Editing a nanobody against a Sutterella wadsworthensis helix-turn-helix transcriptional regulator

Target sequence: MTQTEHQQLKDYEFLRPAEAALYMRIGRTTLWRWAKERKSFPKPIKMGSTVTVFRRSELDAYLKSLEGERLAAS

Starting nanobody, numbered sequentially along the chain: EVQLVESGGGLVQPGGSLRLSCAASGVTSSNDDVGWFRQAPGKGREFVATHYIEGGGVRTNYADSVKGRFTISRDNAGNSVYLQMNSLRAEDTAVYYCLFLVRVGSGGEIYKAYWGQGTQVTVSS

Structure prediction before any mutation:
């Protein structure tokens, strides 16, 4: 229940690229590369070329999917 | 509690005009970034226009497909956003949604996003 409550709060939050990269603990160049190249990477809301925001809950789901793949490969 | 209501959609002939409105309640400042998106049947949601804040000033930007025909504006209080759509074409047929990105905290890098329910625009002979 506590995890579900935190997930619901995060569903309303969107992060600019710098904060998204920090949240995921990756570089900004890596963030953009993953967004461009990986079909499973969350698609951001883009308002033209000037405002781009990523949904925090989707970033969380993506990170969890990577953890699952890592555990299955070990 | 932010709530958004779009209005102004309808049926119009090619070459006609419509003005969409997005009325926001619970908006606390004019520092939000706002925009219009649209979704045609069987397609993904696509960007149309934005009214945003950069460098302390208001800026606008448009998708290439609507430049010169559509104009986004916002009232003085910031509670309503408009999309003036002129020279409408069949390919403009879509459900139009407004989006408010409301800044949270002092950093300016985190938003709460609010979407309207959508208003149908149909351009047909």
């Amino acid at each position: 229940m506590t995890q579900t409550e935190h997930q619901q709060l995060k569903d309303y939050e969107f992060l600019r690229p710098a904060e998204a990269a920090l949240y995921m603990r990756i570089g900004r160049t890596t963030l953009w590369r993953w967004a461009k190249e990986r079909k499973s990477f969350p698609k951001p809301i883009k308002m033209g070329s000037t405002v781009t925001v990523f949904r925090r809950s989707e970033l969380d789901a993506y990170l969890k999917s990577l953890e699952g793949e890592r555990l299955a490969a070990s | 509690e932010v709530q958004l209501v779009e209005s102004g959609g309808g049926l119009v002939q090619p070459g006609g005009s419509l003005r969409l409105s997005c009325a926001a309640s619970g908006v606390t400042s004019s520092n939000d970034d706002v925009g219009w998106f649209r979704q045609a049947p069987g397609k993904g949601r696509e960007f149309v226009a934005t009214h945003y804040i950069e460098g302390g000033g208001v800026r606008t930007n448009y998708a290439d497909s609507v430049k010169g025909r559509f104009t986004i504006s916002r009232d003085n209080a910031g509670n309503s956003v408009y999309l003036q759509m002129n020279s409408l074409r069949a390919e403009d047929t879509a459900v139009y949604y407004c989006l408010f990105l409301v800044r949270v905290g002092s950093g300016g890098e985190i938003y709460k996003a609010y979407w309207g329910q959508g208003t149908q625009v149909t351009v047909s002979s």

All structures and binding effects described here come from computational prediction, not from laboratory measurement.

Q: Describe the change in predicted affinity resulting from the first step, aspartate 33 to asparagine in the binder's CDR1.

A: Predicted affinity falls sharply. Asp33 forms a salt bridge with the target's Arg16. Asparagine has a similar shape but no charge, and the variant cannot be placed reliably on the target, which suggests that the charge matters. The starting design remains the incumbent, the best design so far.

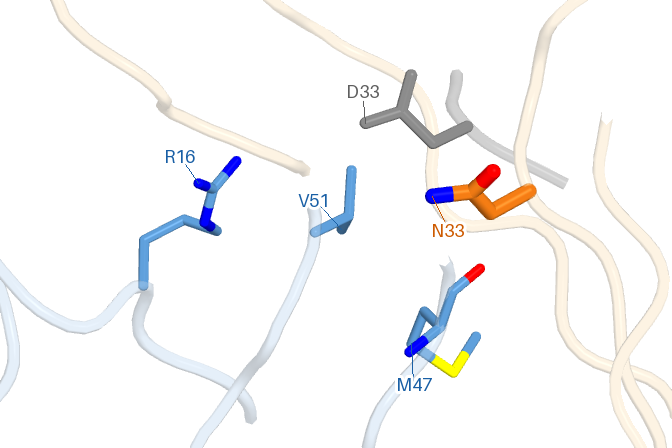
Aspartate 33 to asparagine, with the old side chain in gray, the new one in orange and the target's Arg16, Met47 and Val51 in blue. The close-ups each come from a single predicted structure, whose polar contacts are dashed; only those that persist from model to model count as bonds in the text.

Q: Is the variant with tyrosine 111 to histidine, in CDR3, predicted to bind better than the incumbent, worse or the same?

A: Much worse. Tyr111 makes a backbone hydrogen bond with the target's Phe14, hydrogen-bonds to Arg16 and lies against Arg16 and Val53. With histidine, no dependable complex emerges. Its more polar ring may suit this partly hydrophobic patch poorly.

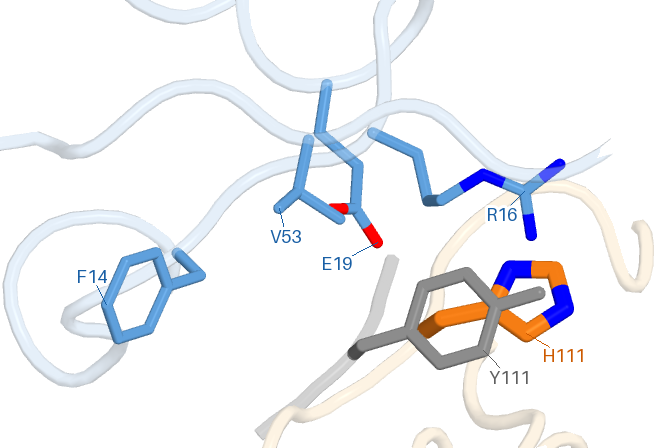
Tyrosine 111 to histidine, near the target's Phe14, Arg16, Glu19 and Val53.

Q: Is leucine 101 to isoleucine, in CDR3, neutral for predicted binding?

A: No, it is strongly detrimental. Leu101 rests on the target's Met47 and Val53, whereas the variant's binding mode is uncertain. Isoleucine is just as hydrophobic but branches closer to the backbone, so shape probably matters here.

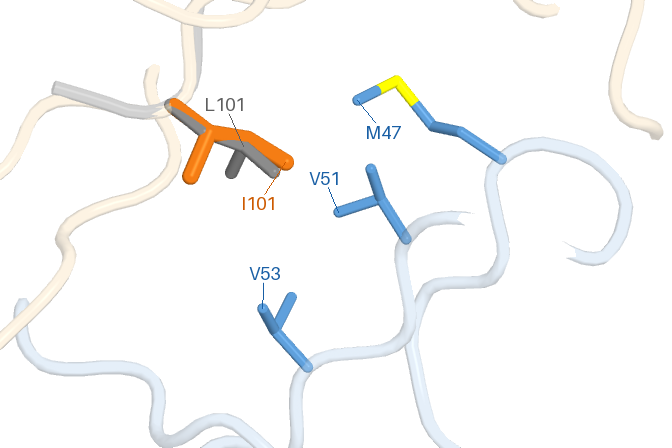
Leucine 101 to isoleucine, overlaid on the earlier pose beside the target's Met47, Val51 and Val53.

Q: How does predicted affinity respond to alanine 113 to threonine, in CDR3?

A: It drops steeply. The methyl group of Ala113 sits against the target's Phe14. Threonine adds bulk and a hydroxyl, perhaps more than the space beside that ring allows, and the variant finds no convincing placement.

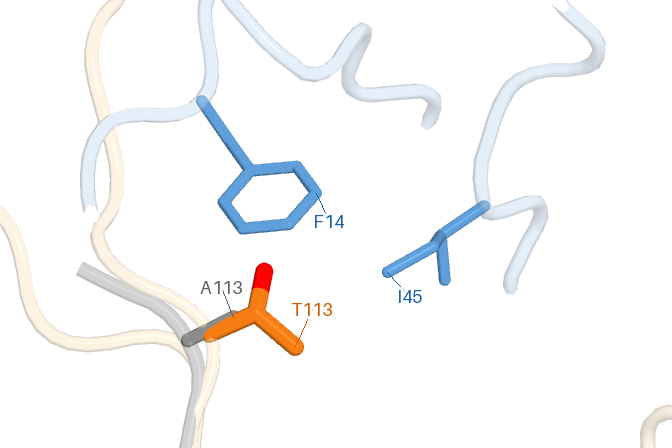
Alanine 113 to threonine, overlaid on the earlier pose near the target's Phe14 and Ile45.

Q: Does glycine 35 to proline, in CDR1, make predicted binding better, worse or the same?

A: Far worse. Gly35 only grazes the target's Met47, so lost contact hardly explains why the variant's position becomes uncertain. Proline restricts the backbone and removes its amide hydrogen, which may disturb the nanobody's own structure.

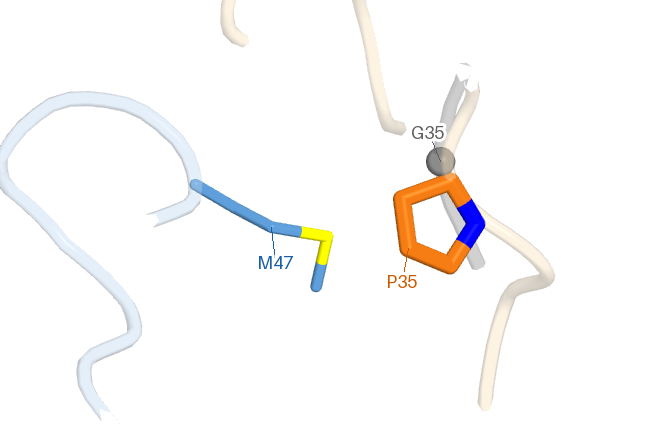
Glycine 35 to proline, overlaid on the earlier pose by the target's Met47.

Q: Is alanine 113 to glycine a neutral edit in the prediction?

A: Yes, roughly neutral. Position 113 gives up its packing on the target's Phe14 and gains a backbone hydrogen bond with Tyr12. The binder's Leu101 now reaches Phe14, while its Ile110 leaves the target's Glu13. These exchanges appear to cancel, and the incumbent keeps alanine.

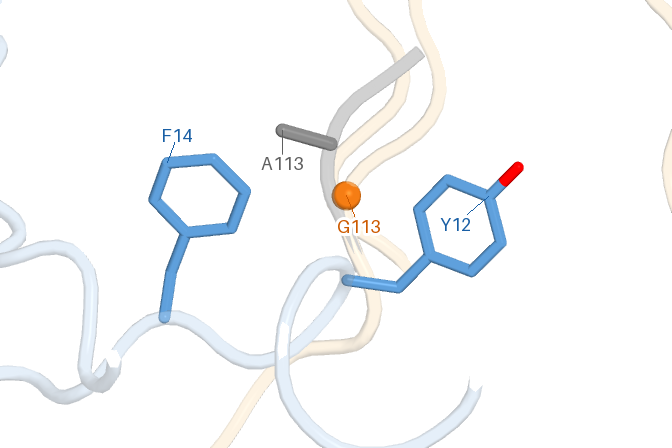
Alanine 113 to glycine, with the target's Tyr12 and Phe14.

Q: Describe the effect on predicted affinity of isoleucine 110 to glycine, in CDR3.

A: Predicted affinity rises, and this variant becomes the incumbent. Ile110 lies against the target's Glu13 and Leu15, while Gly110 merely brushes Tyr12 and Phe14. However, the binder's Val104 and Glu109 now both settle against Tyr12, with Glu109 also hydrogen-bonding to it. Glycine's flexibility plausibly lets the loop reseat itself, outweighing the loss of the salt bridge from the binder's Asp33 to the target's Arg16.

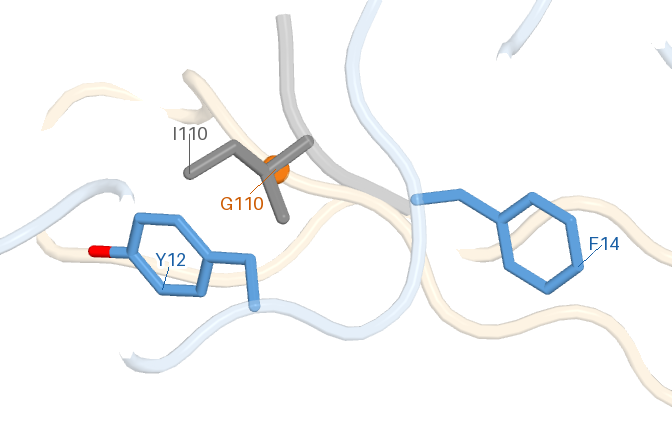
Isoleucine 110 to glycine, with the old binder overlaid on the new pose beside the target's Tyr12 and Phe14.

Q: With valine 34 to alanine, in CDR1, is predicted binding better than the incumbent's, worse or the same?

A: Much worse. Val34 has only marginal contact with the target's Met47, yet the variant yields no trustworthy complex. The contacts do not explain this; valine may be supporting the nanobody's fold.

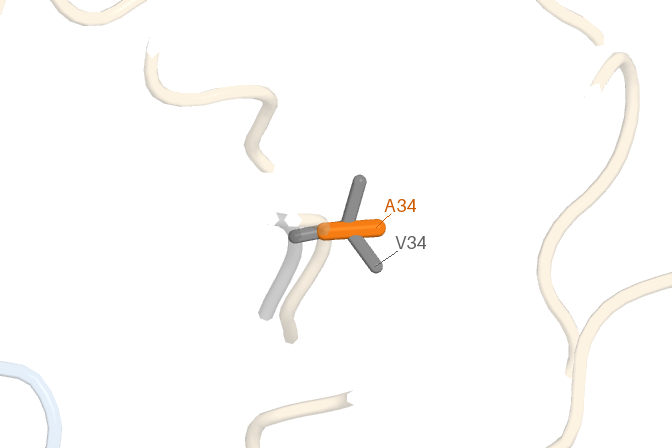
Valine 34 to alanine, overlaid on the earlier pose, with no target residue close enough to draw.

Q: Does tyrosine 52 to threonine, in CDR2, leave predicted binding unchanged?

A: No, it is very damaging. Tyr52 covers Thr50 and Val51 of the target. Threonine is probably too short to replace that broad aromatic surface, and the variant has no well-defined binding mode.

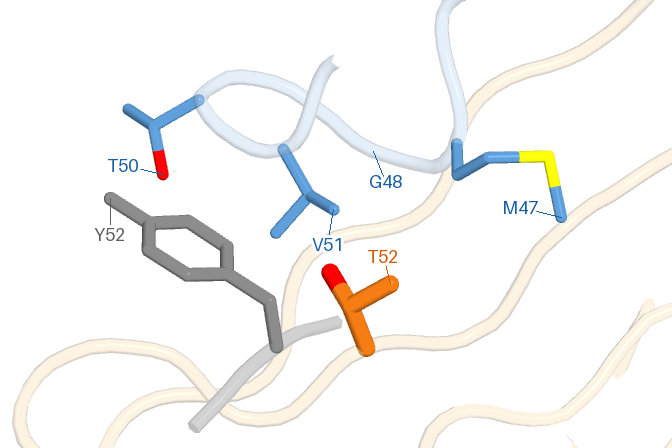
Tyrosine 52 to threonine, near the target's Met47, Gly48, Thr50 and Val51.

Q: What change in predicted affinity results from glutamate 109 to arginine, in CDR3?

A: It rises, making this the new incumbent. Glu109 hydrogen-bonds to the target's Tyr12 and presses against both Tyr12 and Glu19, a like charge. Arg109 makes only light contacts, with target residues including Glu5, Gln8, Leu9 and Glu19. A positive charge probably suits these acidic surroundings better, although no salt bridge appears in this structure.

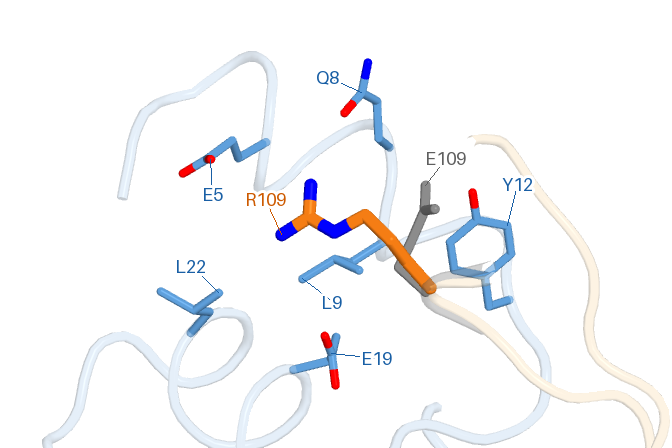
Glutamate 109 to arginine, among the target's Glu5, Gln8, Leu9, Tyr12, Glu19 and Leu22.

Q: On the current incumbent, is aspartate 33 to asparagine predicted to be better, worse or the same?

A: Far worse, as before. Asp33 now only skims the target's Arg16, Met47 and Val51, yet the variant again cannot be placed reliably. The original salt bridge therefore cannot be the whole explanation. Longer-range attraction or a role in shaping CDR1 may contribute.

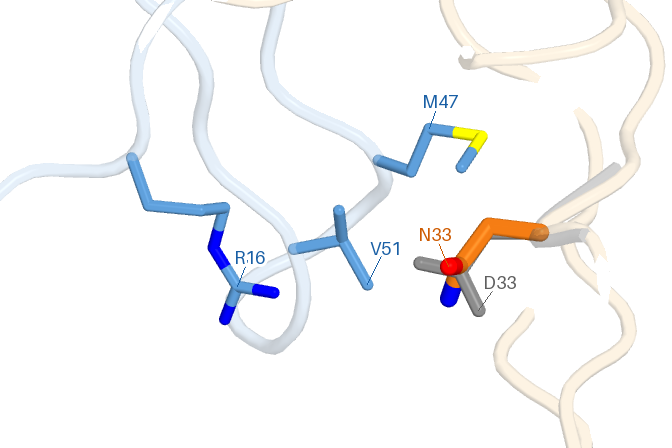
Aspartate 33 to asparagine, overlaid on the earlier pose near the target's Arg16, Met47 and Val51.

Q: Is tyrosine 111 to valine neutral as far as predicted binding goes?

A: No, it is highly beneficial, and the variant takes over as incumbent. Val111 loses tyrosine's hydrogen bond to the target's Arg16 but keeps the backbone bond with Phe14 and the packing on Arg16 and Val53. It also nestles against Phe14, and the binder's Arg109 gains a hydrogen bond to the target's Gln8. Histidine is also smaller than tyrosine, so the likely advantage is being both compact and nonpolar.

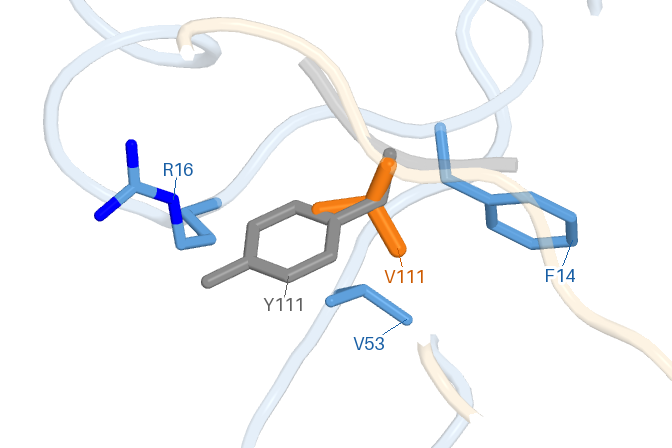
Tyrosine 111 to valine, with the target's Phe14, Arg16 and Val53.

Q: Describe what arginine 109 to proline does to predicted affinity.

A: It falls sharply. In the incumbent, Arg109 now forms a salt bridge with the target's Glu5, hydrogen-bonds to Gln8 and leans on Leu9. Proline packs against Leu9, Tyr12 and Glu19 but makes neither polar interaction. That loss, perhaps together with a stiffer loop, is the likely cost.

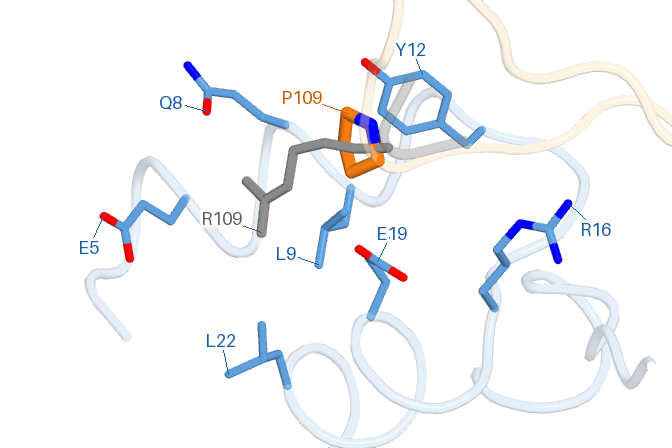
Arginine 109 to proline, near the target's Glu5, Gln8, Leu9, Tyr12 and Glu19.

Q: Is the glycine 35 to aspartate variant expected to bind better than the incumbent, worse or the same?

A: Much worse. Gly35 lies just within reach of the target's Met47. Aspartate would put bulk and charge beside that hydrophobic side chain, and the resulting complex is too uncertain to interpret. As with proline, there may simply be no room.

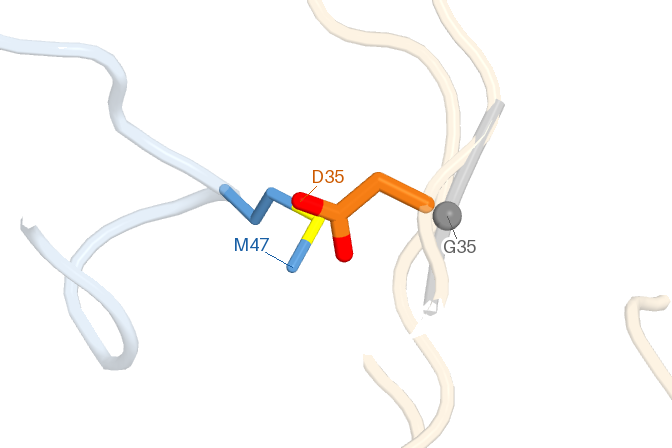
Glycine 35 to aspartate, overlaid on the earlier pose by the target's Met47.

Q: Is leucine 99 to lysine, at the base of CDR3, a neutral edit for predicted binding?

A: No, it is strongly detrimental. Both side chains make only slight contact with the target's Ile45 and Met47, but elsewhere the binder's Leu101 loses the target's Val53, and its Arg109 loses the hydrogen bond to Gln8. A charge in this hydrophobic setting may unsettle the whole loop.

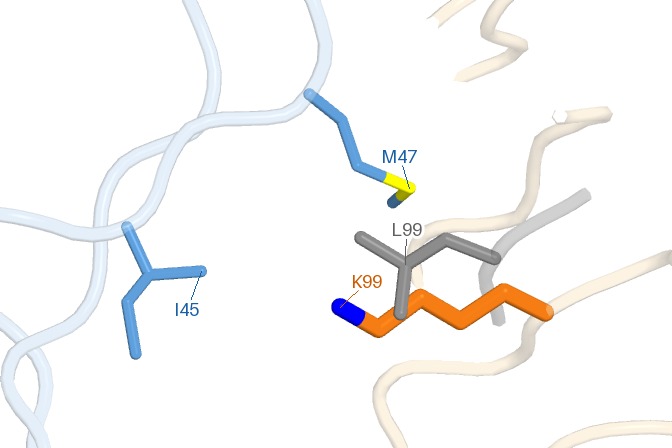
Leucine 99 to lysine, beside the target's Ile45 and Met47.

Q: What happens to predicted affinity with valine 111 to tryptophan?

A: It falls a long way. Val111 fits among the target's Phe14, Arg16 and Val53, with its backbone bonded to Phe14, whereas the tryptophan variant has no credible placement. Its double ring is probably too large, consistent with valine outperforming tyrosine.

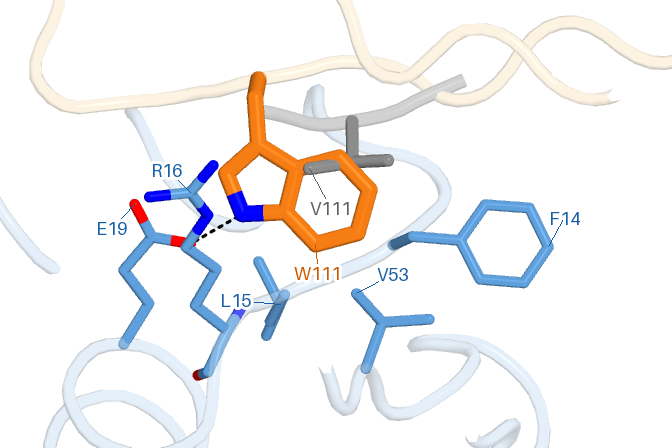
Valine 111 to tryptophan, near the target's Phe14, Leu15, Arg16, Glu19 and Val53.

Q: Does leucine 101 to methionine give better, worse or similar predicted binding?

A: Far worse. Leu101 sits against the target's Met47 and Val53, and with the longer, more flexible methionine the binding mode becomes unclear. Together with the isoleucine result, this suggests a need for leucine's particular shape.

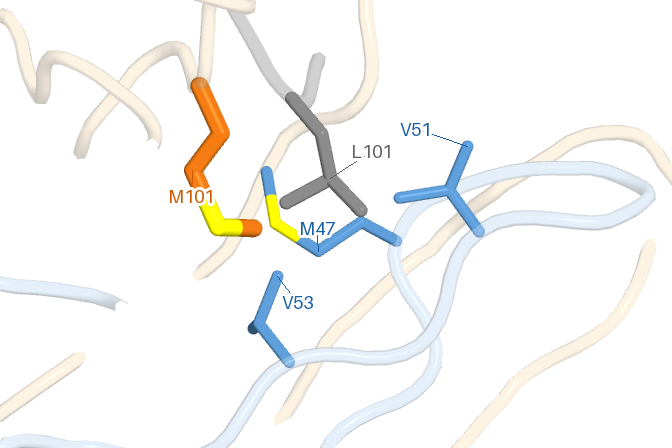
Leucine 101 to methionine, with the target's Met47, Val51 and Val53.

Q: Is serine 106 to glycine, in CDR3, predicted to be neutral?

A: Yes, about neutral. Position 106 hydrogen-bonds to the target's Tyr12 through its backbone, which glycine does too. The side chain seems to add little, and the incumbent retains serine.

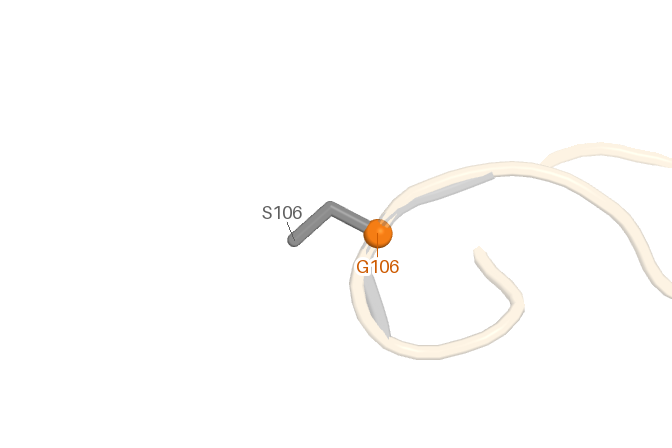
Serine 106 to glycine, with no target residue close enough to draw.

Q: Describe the change in predicted affinity from glycine 35 to phenylalanine.

A: It drops steeply. Where glycine scarcely meets the target's Met47, Phe35 packs against Met47 and Val51, and the binder's Asn61 gains contacts with the target's Gly48 and Thr50. But the binder's Phe47, Thr50 and Leu101 all lose their packing on Met47. The ring appears to wedge into a site that is already well filled.

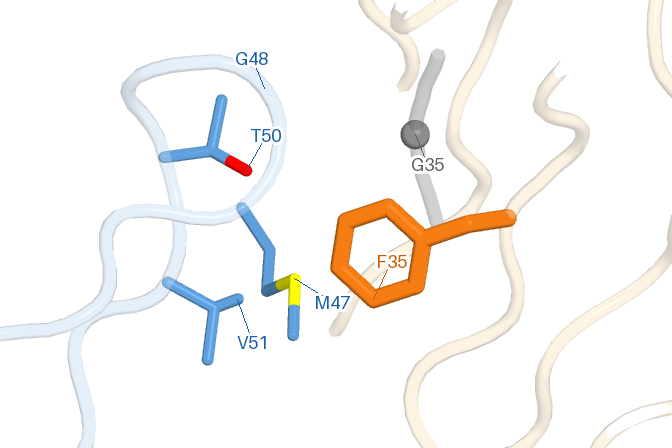
Glycine 35 to phenylalanine, among the target's Met47, Gly48, Thr50 and Val51.

The best design overall carries isoleucine 110 to glycine, glutamate 109 to arginine and tyrosine 111 to valine. It is predicted to bind far better than the starting design, and its interface is modelled with confidence.

Final sequence: EVQLVESGGGLVQPGGSLRLSCAASGVTSSNDDVGWFRQAPGKGREFVATHYIEGGGVRTNYADSVKGRFTISRDNAGNSVYLQMNSLRAEDTAVYYCLFLVRVGSGGRGVKAYWGQGTQVTVSS

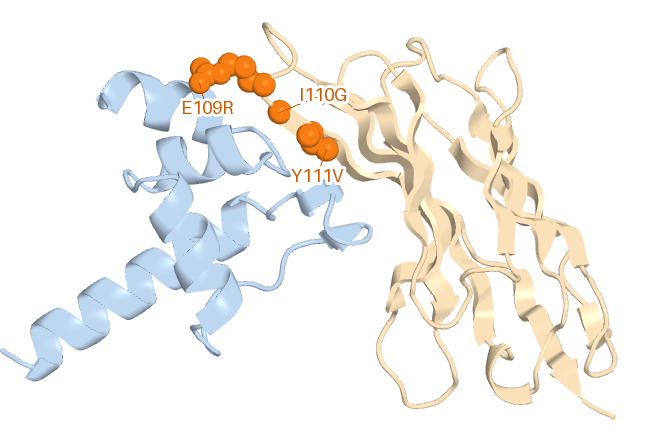
The final complex, with the target in pale blue, the binder in pale orange and the side chains that differ from the start as orange spheres.

The predictions favor a close-fitting, largely hydrophobic cradle for the target's Met47, formed by the binder's Phe37, Phe47, Thr50 and Leu101. Next to it, they favor tyrosine at binder position 52 over the target's Thr50 and Val51, glycine at 35 and an uncharged leucine at 99.

Along the target's loop from Tyr12 to Arg16, they favor backbone hydrogen bonds, supplied by the binder's Ser106, Gly108 and Val111, and modest side chains: glycine at 110, a compact hydrophobe at 111, and alanine or glycine at 113. Arginine at 109 extends the interface to the target's Glu5, Gln8 and Leu9.

They disfavor added bulk at binder positions 35 and 113, histidine or tryptophan at 111, glutamate or proline at 109, and even conservative substitutes for Leu101. They also favor keeping the binder's Asp33 and Val34, although direct contacts do little to explain why.